Side-chain recognition between a minibinder and a bacterial phosphohydrolase

A phenylalanine on one helix of a bacterial phosphohydrolase lay at the heart of the site, where hydrophobic side chains from the first and third helices of a 69-residue minibinder met. All structures and outcomes described here were computed, and none was confirmed by experiment.

Target sequence: MPSARFEEAVVYAVRTHALQARKGGTVPYLAHLFAVASLVMEDGGSEDETIAALLHDAGEDQGGEPRLHDIGARFGSNVAAIVLGCSDTLDVPKPPWEQRKRDYVAHLRTATPEALRVSLTDKLHNARSMAADHAVAGDALWARFNAPRDAQAAYYRQLCDAFRARRDGGPMVAQLCATVEELFGS

Starting binder: NFLLSAYENDKESIKTFIKYAKSWIASRIEKVPKDSPSGKKLRKLFRKFKKTDDVDILIELLFEIAKSR

Structure prediction before any mutation:
């Protein structure tokens, strides 16, 4: 039976993104958060990690450090630490894409095991989503991103290297890297 | 270009979340009076969600629940 903390985290995530519902963009985003939380549970993650997965973009996308403080007050300092460890920036406005991703890849090499799990499941779902979209839209997909295909390929290959260095041989790392090679192959 | 792919094809990716959400939503709905407008809406959506595992319906259920808090 799911805990009251888990239920509270689901409601918090829904409320945090409520404004997006009117634009038709919130449904895919909430589905992403639910998928990441689901993957954390399948990988054997703790309740703290599962809650952090539901909330992992809230600090970055929905208010910065004040949001992170609120998450800590409601769900505990460990959840807030995991969310922080999954973020590539809390700055508003965000730094340029290339800088954020370079810093994020570097961070993964020293991230806590909990932040690493949430980050891995997030990137696995992102990669699966891109692969599914590419199968339908082909190369038109890349116009939807801030960076061109080759930059995305370089980033995801660097992610694979970083995760392998930390969790080599794990089934989710293997799944991520296989998906990345299928998507960006050659 | 709205793509069907990720949202519809992610049902497997969210299966564990769906399992927990069904249990929690069932418990939450029992606390809402059956004759209230909210209670009727929640029960109609939940019946449809249980039958389909449709993520759109799940999200609508969660929005209705979140409005009450």
């Amino acid at each position: 039976m799911p805990s009251a903390r888990f239920e509270e985290a689901v409601v918090y995530a829904v409320r945090t993104h409520a404004l997006q519902a009117r634009k038709g963009g919130t449904v895919p985003y909430l589905a992403h958060l639910f998928a990441v939380a689901s993957l954390v549970m399948e990988d054997g993650g703790s309740e703290d990690e599962t809650i952090a997965a539901l909330l992992h973009d809230a600090g970055e996308d929905q208010g910065g450090e004040p949001r992170l403080h609120d998450i800590g007050a409601r769900f505990g300092s460990n959840v807030a630490a995991i969310v922080l460890g999954c973020s590539d920036t809390l700055d508003v406005p965000k730094p340029p894409w290339e800088q954020r991703k370079r810093d994020y890849v570097a961070h993964l090499r020293t991230a806590t095991p909990e932040a690493l799990r949430v980050s891995l499941t997030d990137k696995l779902h992102n990669a699966r989503s891109m692969a599914a979209d590419h199968a339908v839209a082909g190369d038109a997909l890349w116009a939807r991103f801030n960076a061109p295909r080759d930059a995305q390929a370089a980033y995801y290959r660097q992610l694979c290297d970083a995760f392998r260095a930390r969790r080599d041989g794990g089934p989710m790392v293997a799944q991520l890297c296989a998906t990345v090679e299928e998507l960006f192959g050659s | 270009n709205f793509l069907l792919s990720a949202y519809e094809n992610d049902k497997e990716s969210i299966k564990t979340f769906i399992k927990y959400a069904k249990s929690w939503i069932a418990s939450r709905i029992e606390k809402v009076p059956k004759d209230s407008p909210s209670g009727k809406k929640l029960r109609k959506l939940f019946r449809k969600f249980k039958k389909t595992d449709d993520v759109d319906i799940l999200i609508e259920l969660l929005f209705e629940i979140a409005k009450s808090r």

That phenylalanine, target F34, was surrounded by binder I14, F17, I59 and L62. The binder's first helix ran from target H125 and S129, past S38, to a largely nonpolar patch at P2, F6 and V10. Each mutant was made from, and compared with, the best design up to that point, called the reference.

1. F17Y was predicted to bind far more weakly. In the binder's first helix, F17 had nestled among target F6, V10, F34, S38 and M41, whereas the tyrosine mutant had no reliable binding geometry. This mostly nonpolar pocket probably lacked either the room or a hydrogen-bonding partner for the added hydroxyl.

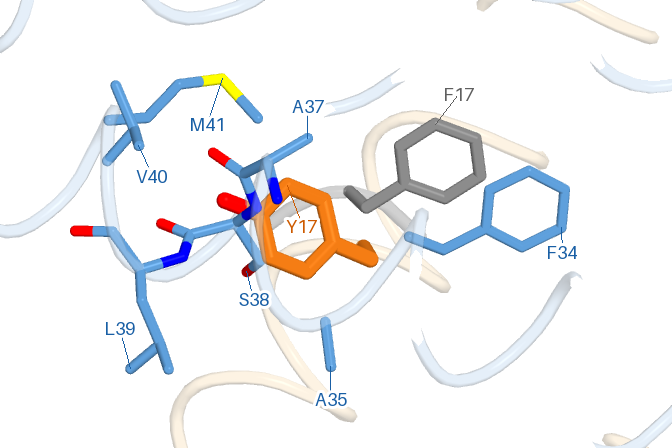
F17Y overlaid on the reference pose, with the old side chain gray, the new one orange and target residues, including F34, S38 and M41, blue. The close-ups each come from a single predicted structure, whose polar contacts are dashed; a bond that most other predictions lack is treated as absent in the text.

2. Y7E+E12K was expected to hurt greatly. Binder Y7 had rested against target A31, and binder E12, further along the first helix, had only grazed target E42. The mutant could not be placed with confidence. Exchanging an aromatic contact for a charge seemed the likelier cause, though neither replacement was tested alone.

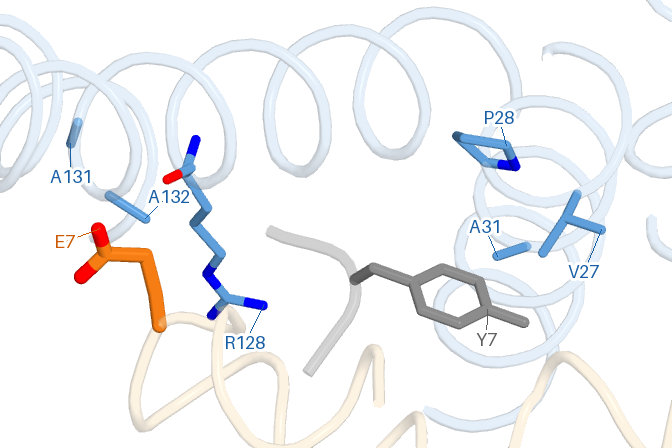
Y7E overlaid on the reference pose, near target V27, P28 and A31.

3. I14S+S27N was predicted to bind more tightly and became the reference. Binder I14 had lain against target F34 and A35, while the smaller serine formed a hydrogen bond to the backbone of A35. The binder shifted, bringing its L58 onto target F34 and its I59 onto target P28. Binder position 27 made no lasting contact in either form, so S14 was the more plausible, though unproven, source of the gain.

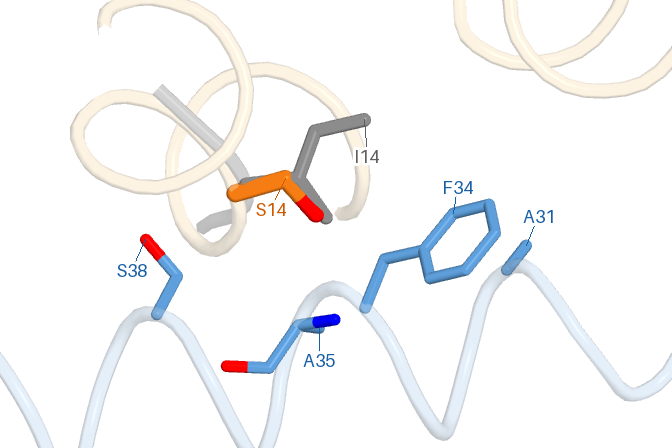
I14S beside target A31, F34, A35 and S38.

4. N9R+V55W left predicted binding about the same and was not kept. Binder position 9 exchanged its contact with target R128 for a salt bridge to E182. In the third helix, the tryptophan retained the valine's contact with target A31 and also reached F34. Binder F63 meanwhile lost touch with target L30, so gains and losses may have cancelled.

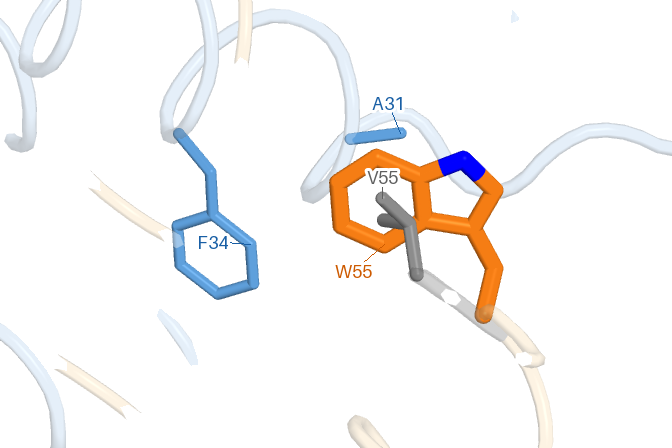
V55W beside target A31 and F34.

5. A6E was predicted to bind worse. At the start of the binder's first helix, the alanine had brushed target A132 and D133, and the glutamate only skimmed S129 and D133. The binder moved, and its S13 lost a hydrogen bond to target R128. In this setting the carboxylate apparently found no partner to offset its closeness to the acidic target D133.

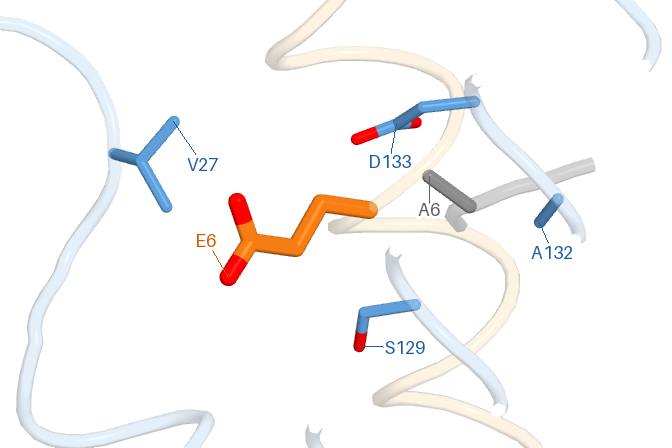
A6E near target V27, S129, A132 and D133.

6. With I59F, the design was predicted to bind far worse. From the binder's third helix, I59 had fitted against target P28, L30, A31 and F34, and phenylalanine left no dependable pose. Both side chains are hydrophobic, which suggested a problem of shape, with the rigid ring too large for the space.

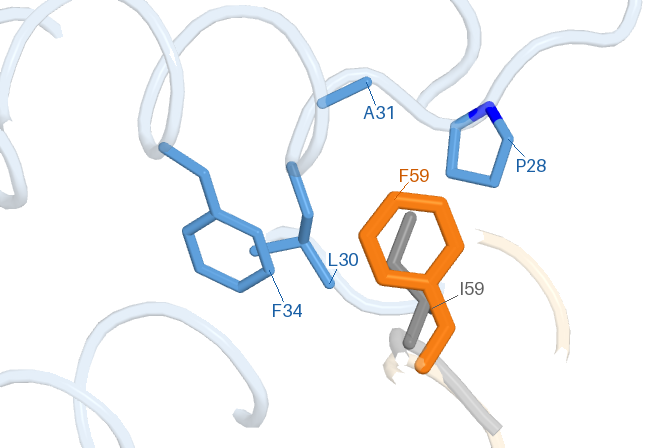
I59F among target P28, L30, A31 and F34.

7. T16K+F17S was expected to hurt severely. Binder T16 had touched target M41 and hydrogen-bonded to E42, next to the pocket occupied by binder F17. No credible complex emerged. Lysine might in principle have paired with target E42, but serine could hardly fill the space of a phenyl ring, and that was probably the greater loss.

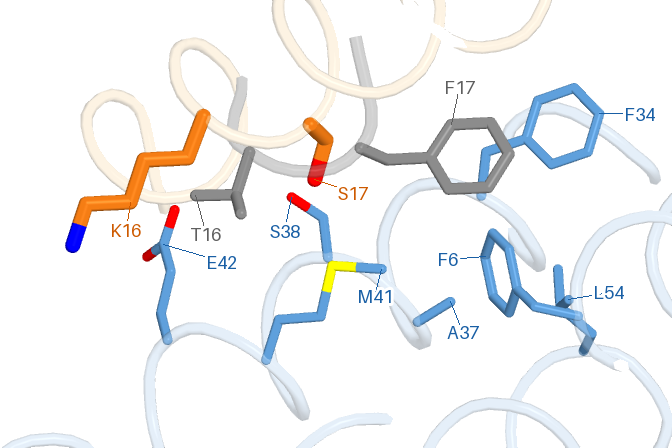
T16K+F17S overlaid on the reference pose, with target F6, F34, S38, M41 and E42.

8. N1Y+F2Y+K15Y+F17Y was predicted to bind much more weakly. Binder N1 and F2, in the terminal loop, had made no persistent contact, and binder K15 had only approached target S38 and E42. The mutant's placement was uncertain. F17Y alone had done similar harm to the starting design, so it may have been sufficient here.

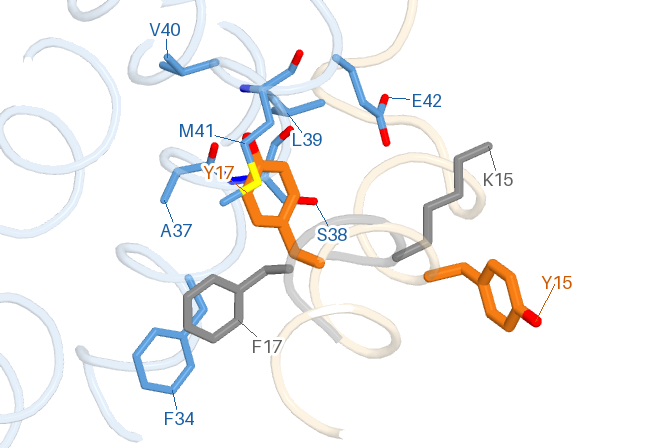
K15Y+F17Y overlaid on the reference pose, near target F34, S38, M41 and E42.

9. For N9D+D10S+S14V+L58Y, the prediction was much weaker binding. Binder N9 had leaned on target R128, binder D10 had bonded to target R22 and H125, and binder L58 had met target F34. Valine also lacked the hydroxyl through which binder S14 held the backbone of target A35. With so much altered and no trustworthy pose, the loss could not be assigned to one replacement.

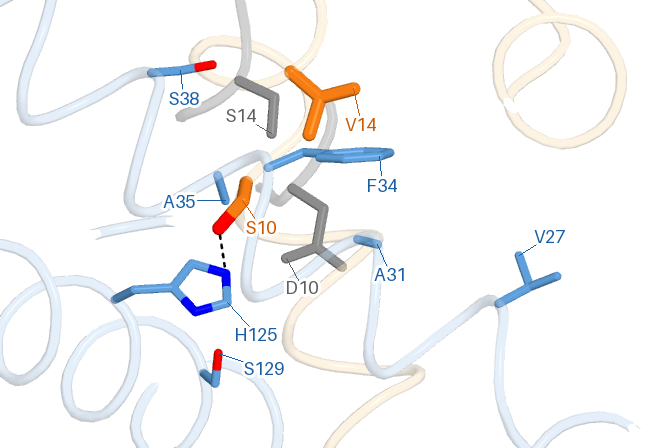
D10S+S14V with target A31, F34, A35, S38 and H125.

10. K15N+F63M was predicted to bind far worse. In the binder's third helix, F63 had covered target V14, A18 and L30, but methionine reached only A18. Binder position 15 stayed marginal, although its neighbors T16 and F17 each lost a contact with target S38. Either disturbance could have mattered, and new contacts from the binder's N-terminal loop evidently did not compensate.

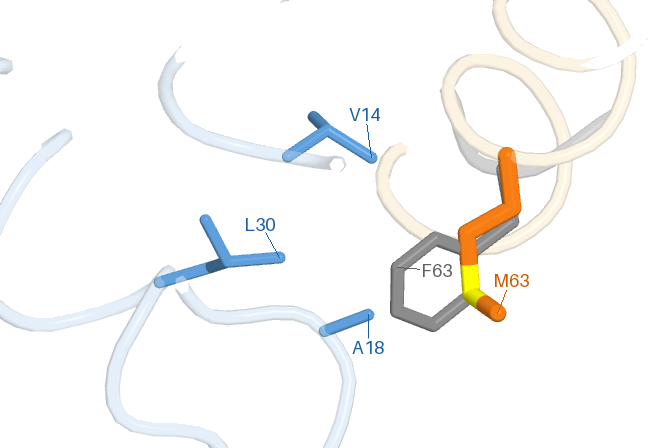
F63M beside target V14, A18 and L30.

11. W24M was expected to help, and this mutant became the reference. In the binder's first helix, W24 had contacted target E7 and V10, with a hydrogen bond to E7. Methionine gave up that bond but extended the packing to target P2 and F6. Nearby, binder F17, Y20 and S23 gained contacts with target L54, F6 and P2, respectively. A slimmer, flexible side chain apparently let the helix settle more closely onto the nonpolar patch.

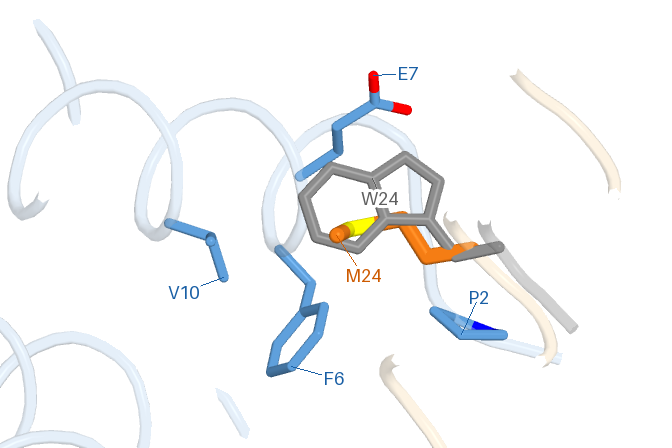
W24M among target P2, F6, E7 and V10.

12. D10S made no appreciable difference to predicted binding and was set aside. Serine preserved the hydrogen bond that binder D10 had made to target H125, which suggested that this contact did not require a negative charge. At the far end of the binder, R69 lost a backbone hydrogen bond to target R15.

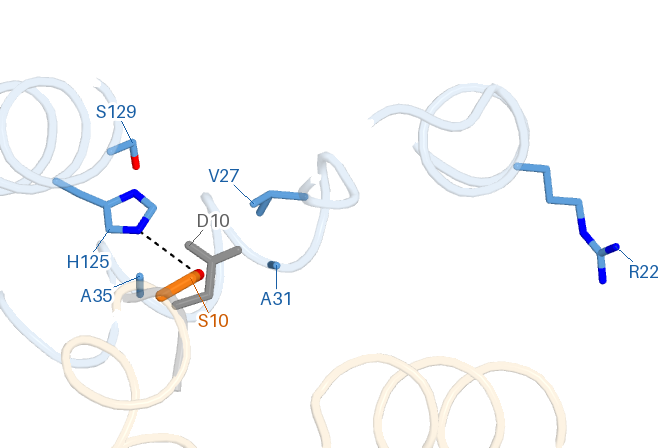
D10S near target R22, A31, H125 and S129.

13. L3V+R28V+F63L+A66G was predicted to bind about as well as the reference, which stood. In the binder's loop, V3 found target A131, A132 and A135, while binder position 28 lost its salt bridge to target E7. Binder L63 kept target V14 but let go of A18 and L30, and binder G66 retained the backbone hydrogen bond to target R15. The ring at position 63 thus seemed dispensable, although opposing effects may have been hidden.

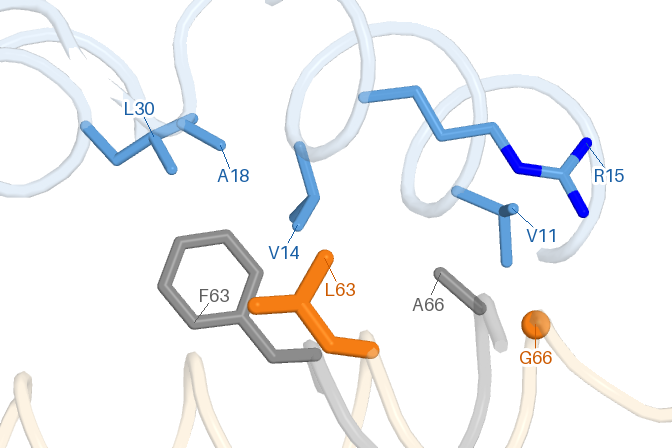
F63L+A66G with target V11, V14, R15, A18 and L30.

14. F2I+R69L was expected neither to help nor to hurt, and was not carried forward. Binder F2 had by now settled on target V136, A137 and R144, contacts that isoleucine did not maintain. At the other terminus, leucine still touched target V11 but lost the arginine's salt bridges to target E7 and E8. These interactions probably contributed little, as is common for mobile, solvent-exposed chain ends.

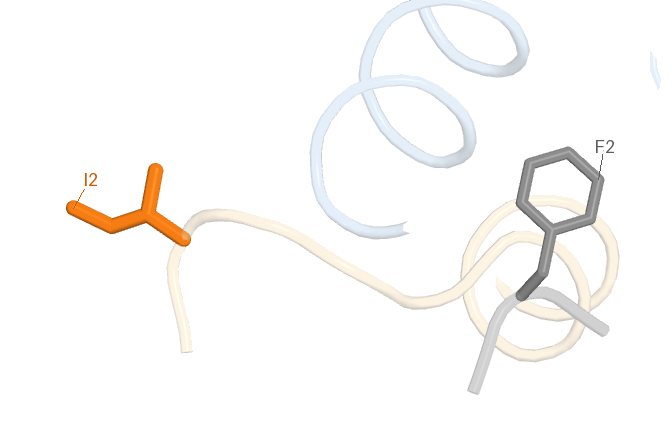
F2I with the old binder overlaid on the new pose and no target residue close enough to be drawn.

15. A6E+D10S+V55L+F63I was predicted to bind better and became the reference. Where binder A6 had scarcely met the surface, glutamate now lay against target R22, V27 and S129 and formed a salt bridge with R22, despite the nearby charge of D133. Binder S10 kept the hydrogen bond to target H125 and added contact with A31, and binder N9 also bonded to that histidine. Binder L55 remained on target A31, and binder I63 retained only target A18. Since A6E alone had been unfavorable in an earlier reference and D10S alone neutral, context evidently mattered. Removing the aspartate one helical turn away may have freed the glutamate to pair with target R22, but no mutant isolated that pair of replacements.

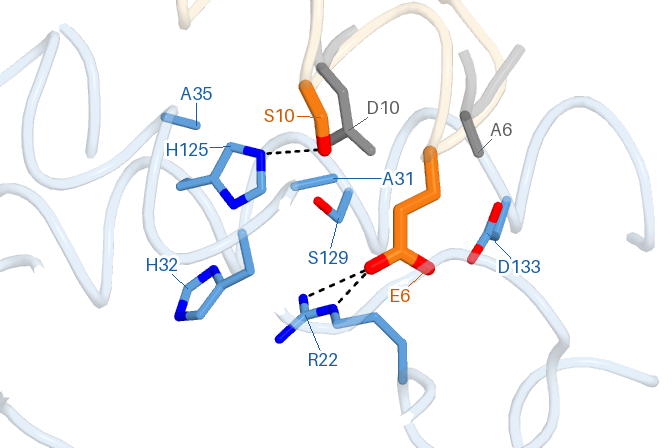
A6E+D10S with target R22, A31, H125, S129 and D133.

16. S14Y+F17S+I59L+I65N was predicted to bind far more weakly. It put a bulky ring where binder S14 had bonded to the backbone of target A35, removed the ring of binder F17 from its pocket, and reshaped the side chain facing target P28, L30 and F34. Binder I65 had been peripheral. No convincing pose remained, consistent with the earlier sensitivity of binder positions 17 and 59, though the individual effects were unresolved.

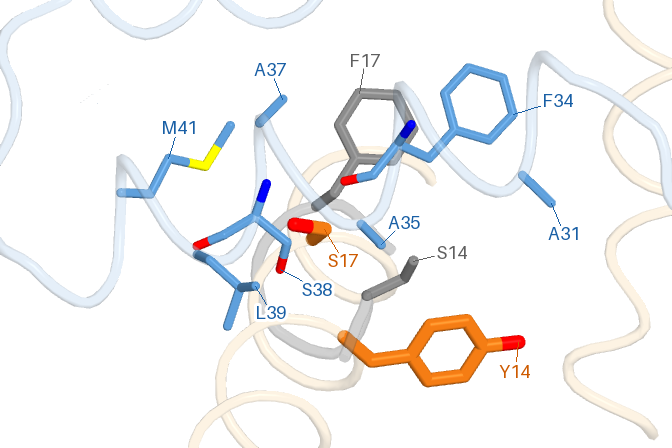
S14Y+F17S overlaid on the reference pose, near target F34, A35, S38 and M41.

The best design overall was mutant 15, which carried A6E+D10S+I14S+W24M+S27N+V55L+F63I relative to the start. It was predicted to bind far more tightly than the starting binder, with a confidently modelled interface.

Final binder: NFLLSEYENSKESSKTFIKYAKSMIANRIEKVPKDSPSGKKLRKLFRKFKKTDDLDILIELLIEIAKSR

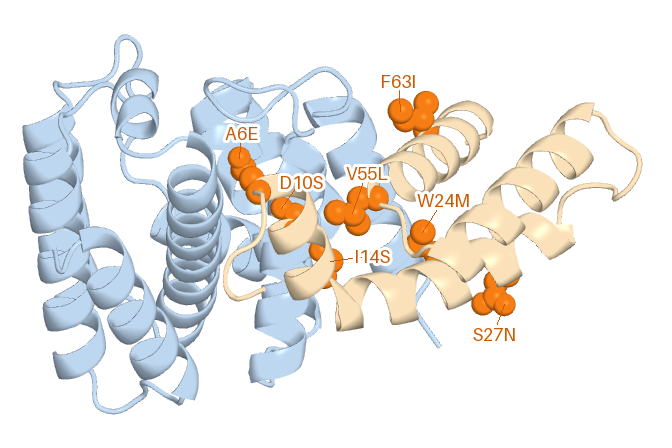
The whole final complex, with the target pale blue, the binder pale orange and the side chains that differ from the start shown as orange spheres.

The predictions favored a closely fitted hydrophobic core around target F34, with phenylalanine at binder position 17 and isoleucine at 59, supported by L58 and L62. Alongside it, the best design placed a small hydrogen-bonding residue at binder position 14 against the backbone of target A35, and kept binder T16 bonded to target E42. For the patch at target P2, F6 and V10, flexible methionine was preferred to tryptophan at binder position 24. Near target R22 and H125, the favored combination included glutamate at binder position 6 with serine at 10. Binder positions 55 and 63 accepted several hydrophobic side chains in combined mutants, and the chain ends appeared to matter little. The changes to avoid, by these predictions, were adding a hydroxyl to binder F17, placing a phenyl ring at 59 and introducing E6 on its own. Less certainly, because they came only with other replacements, serine at 17, valine or tyrosine at 14 and methionine at 63 were also disfavored.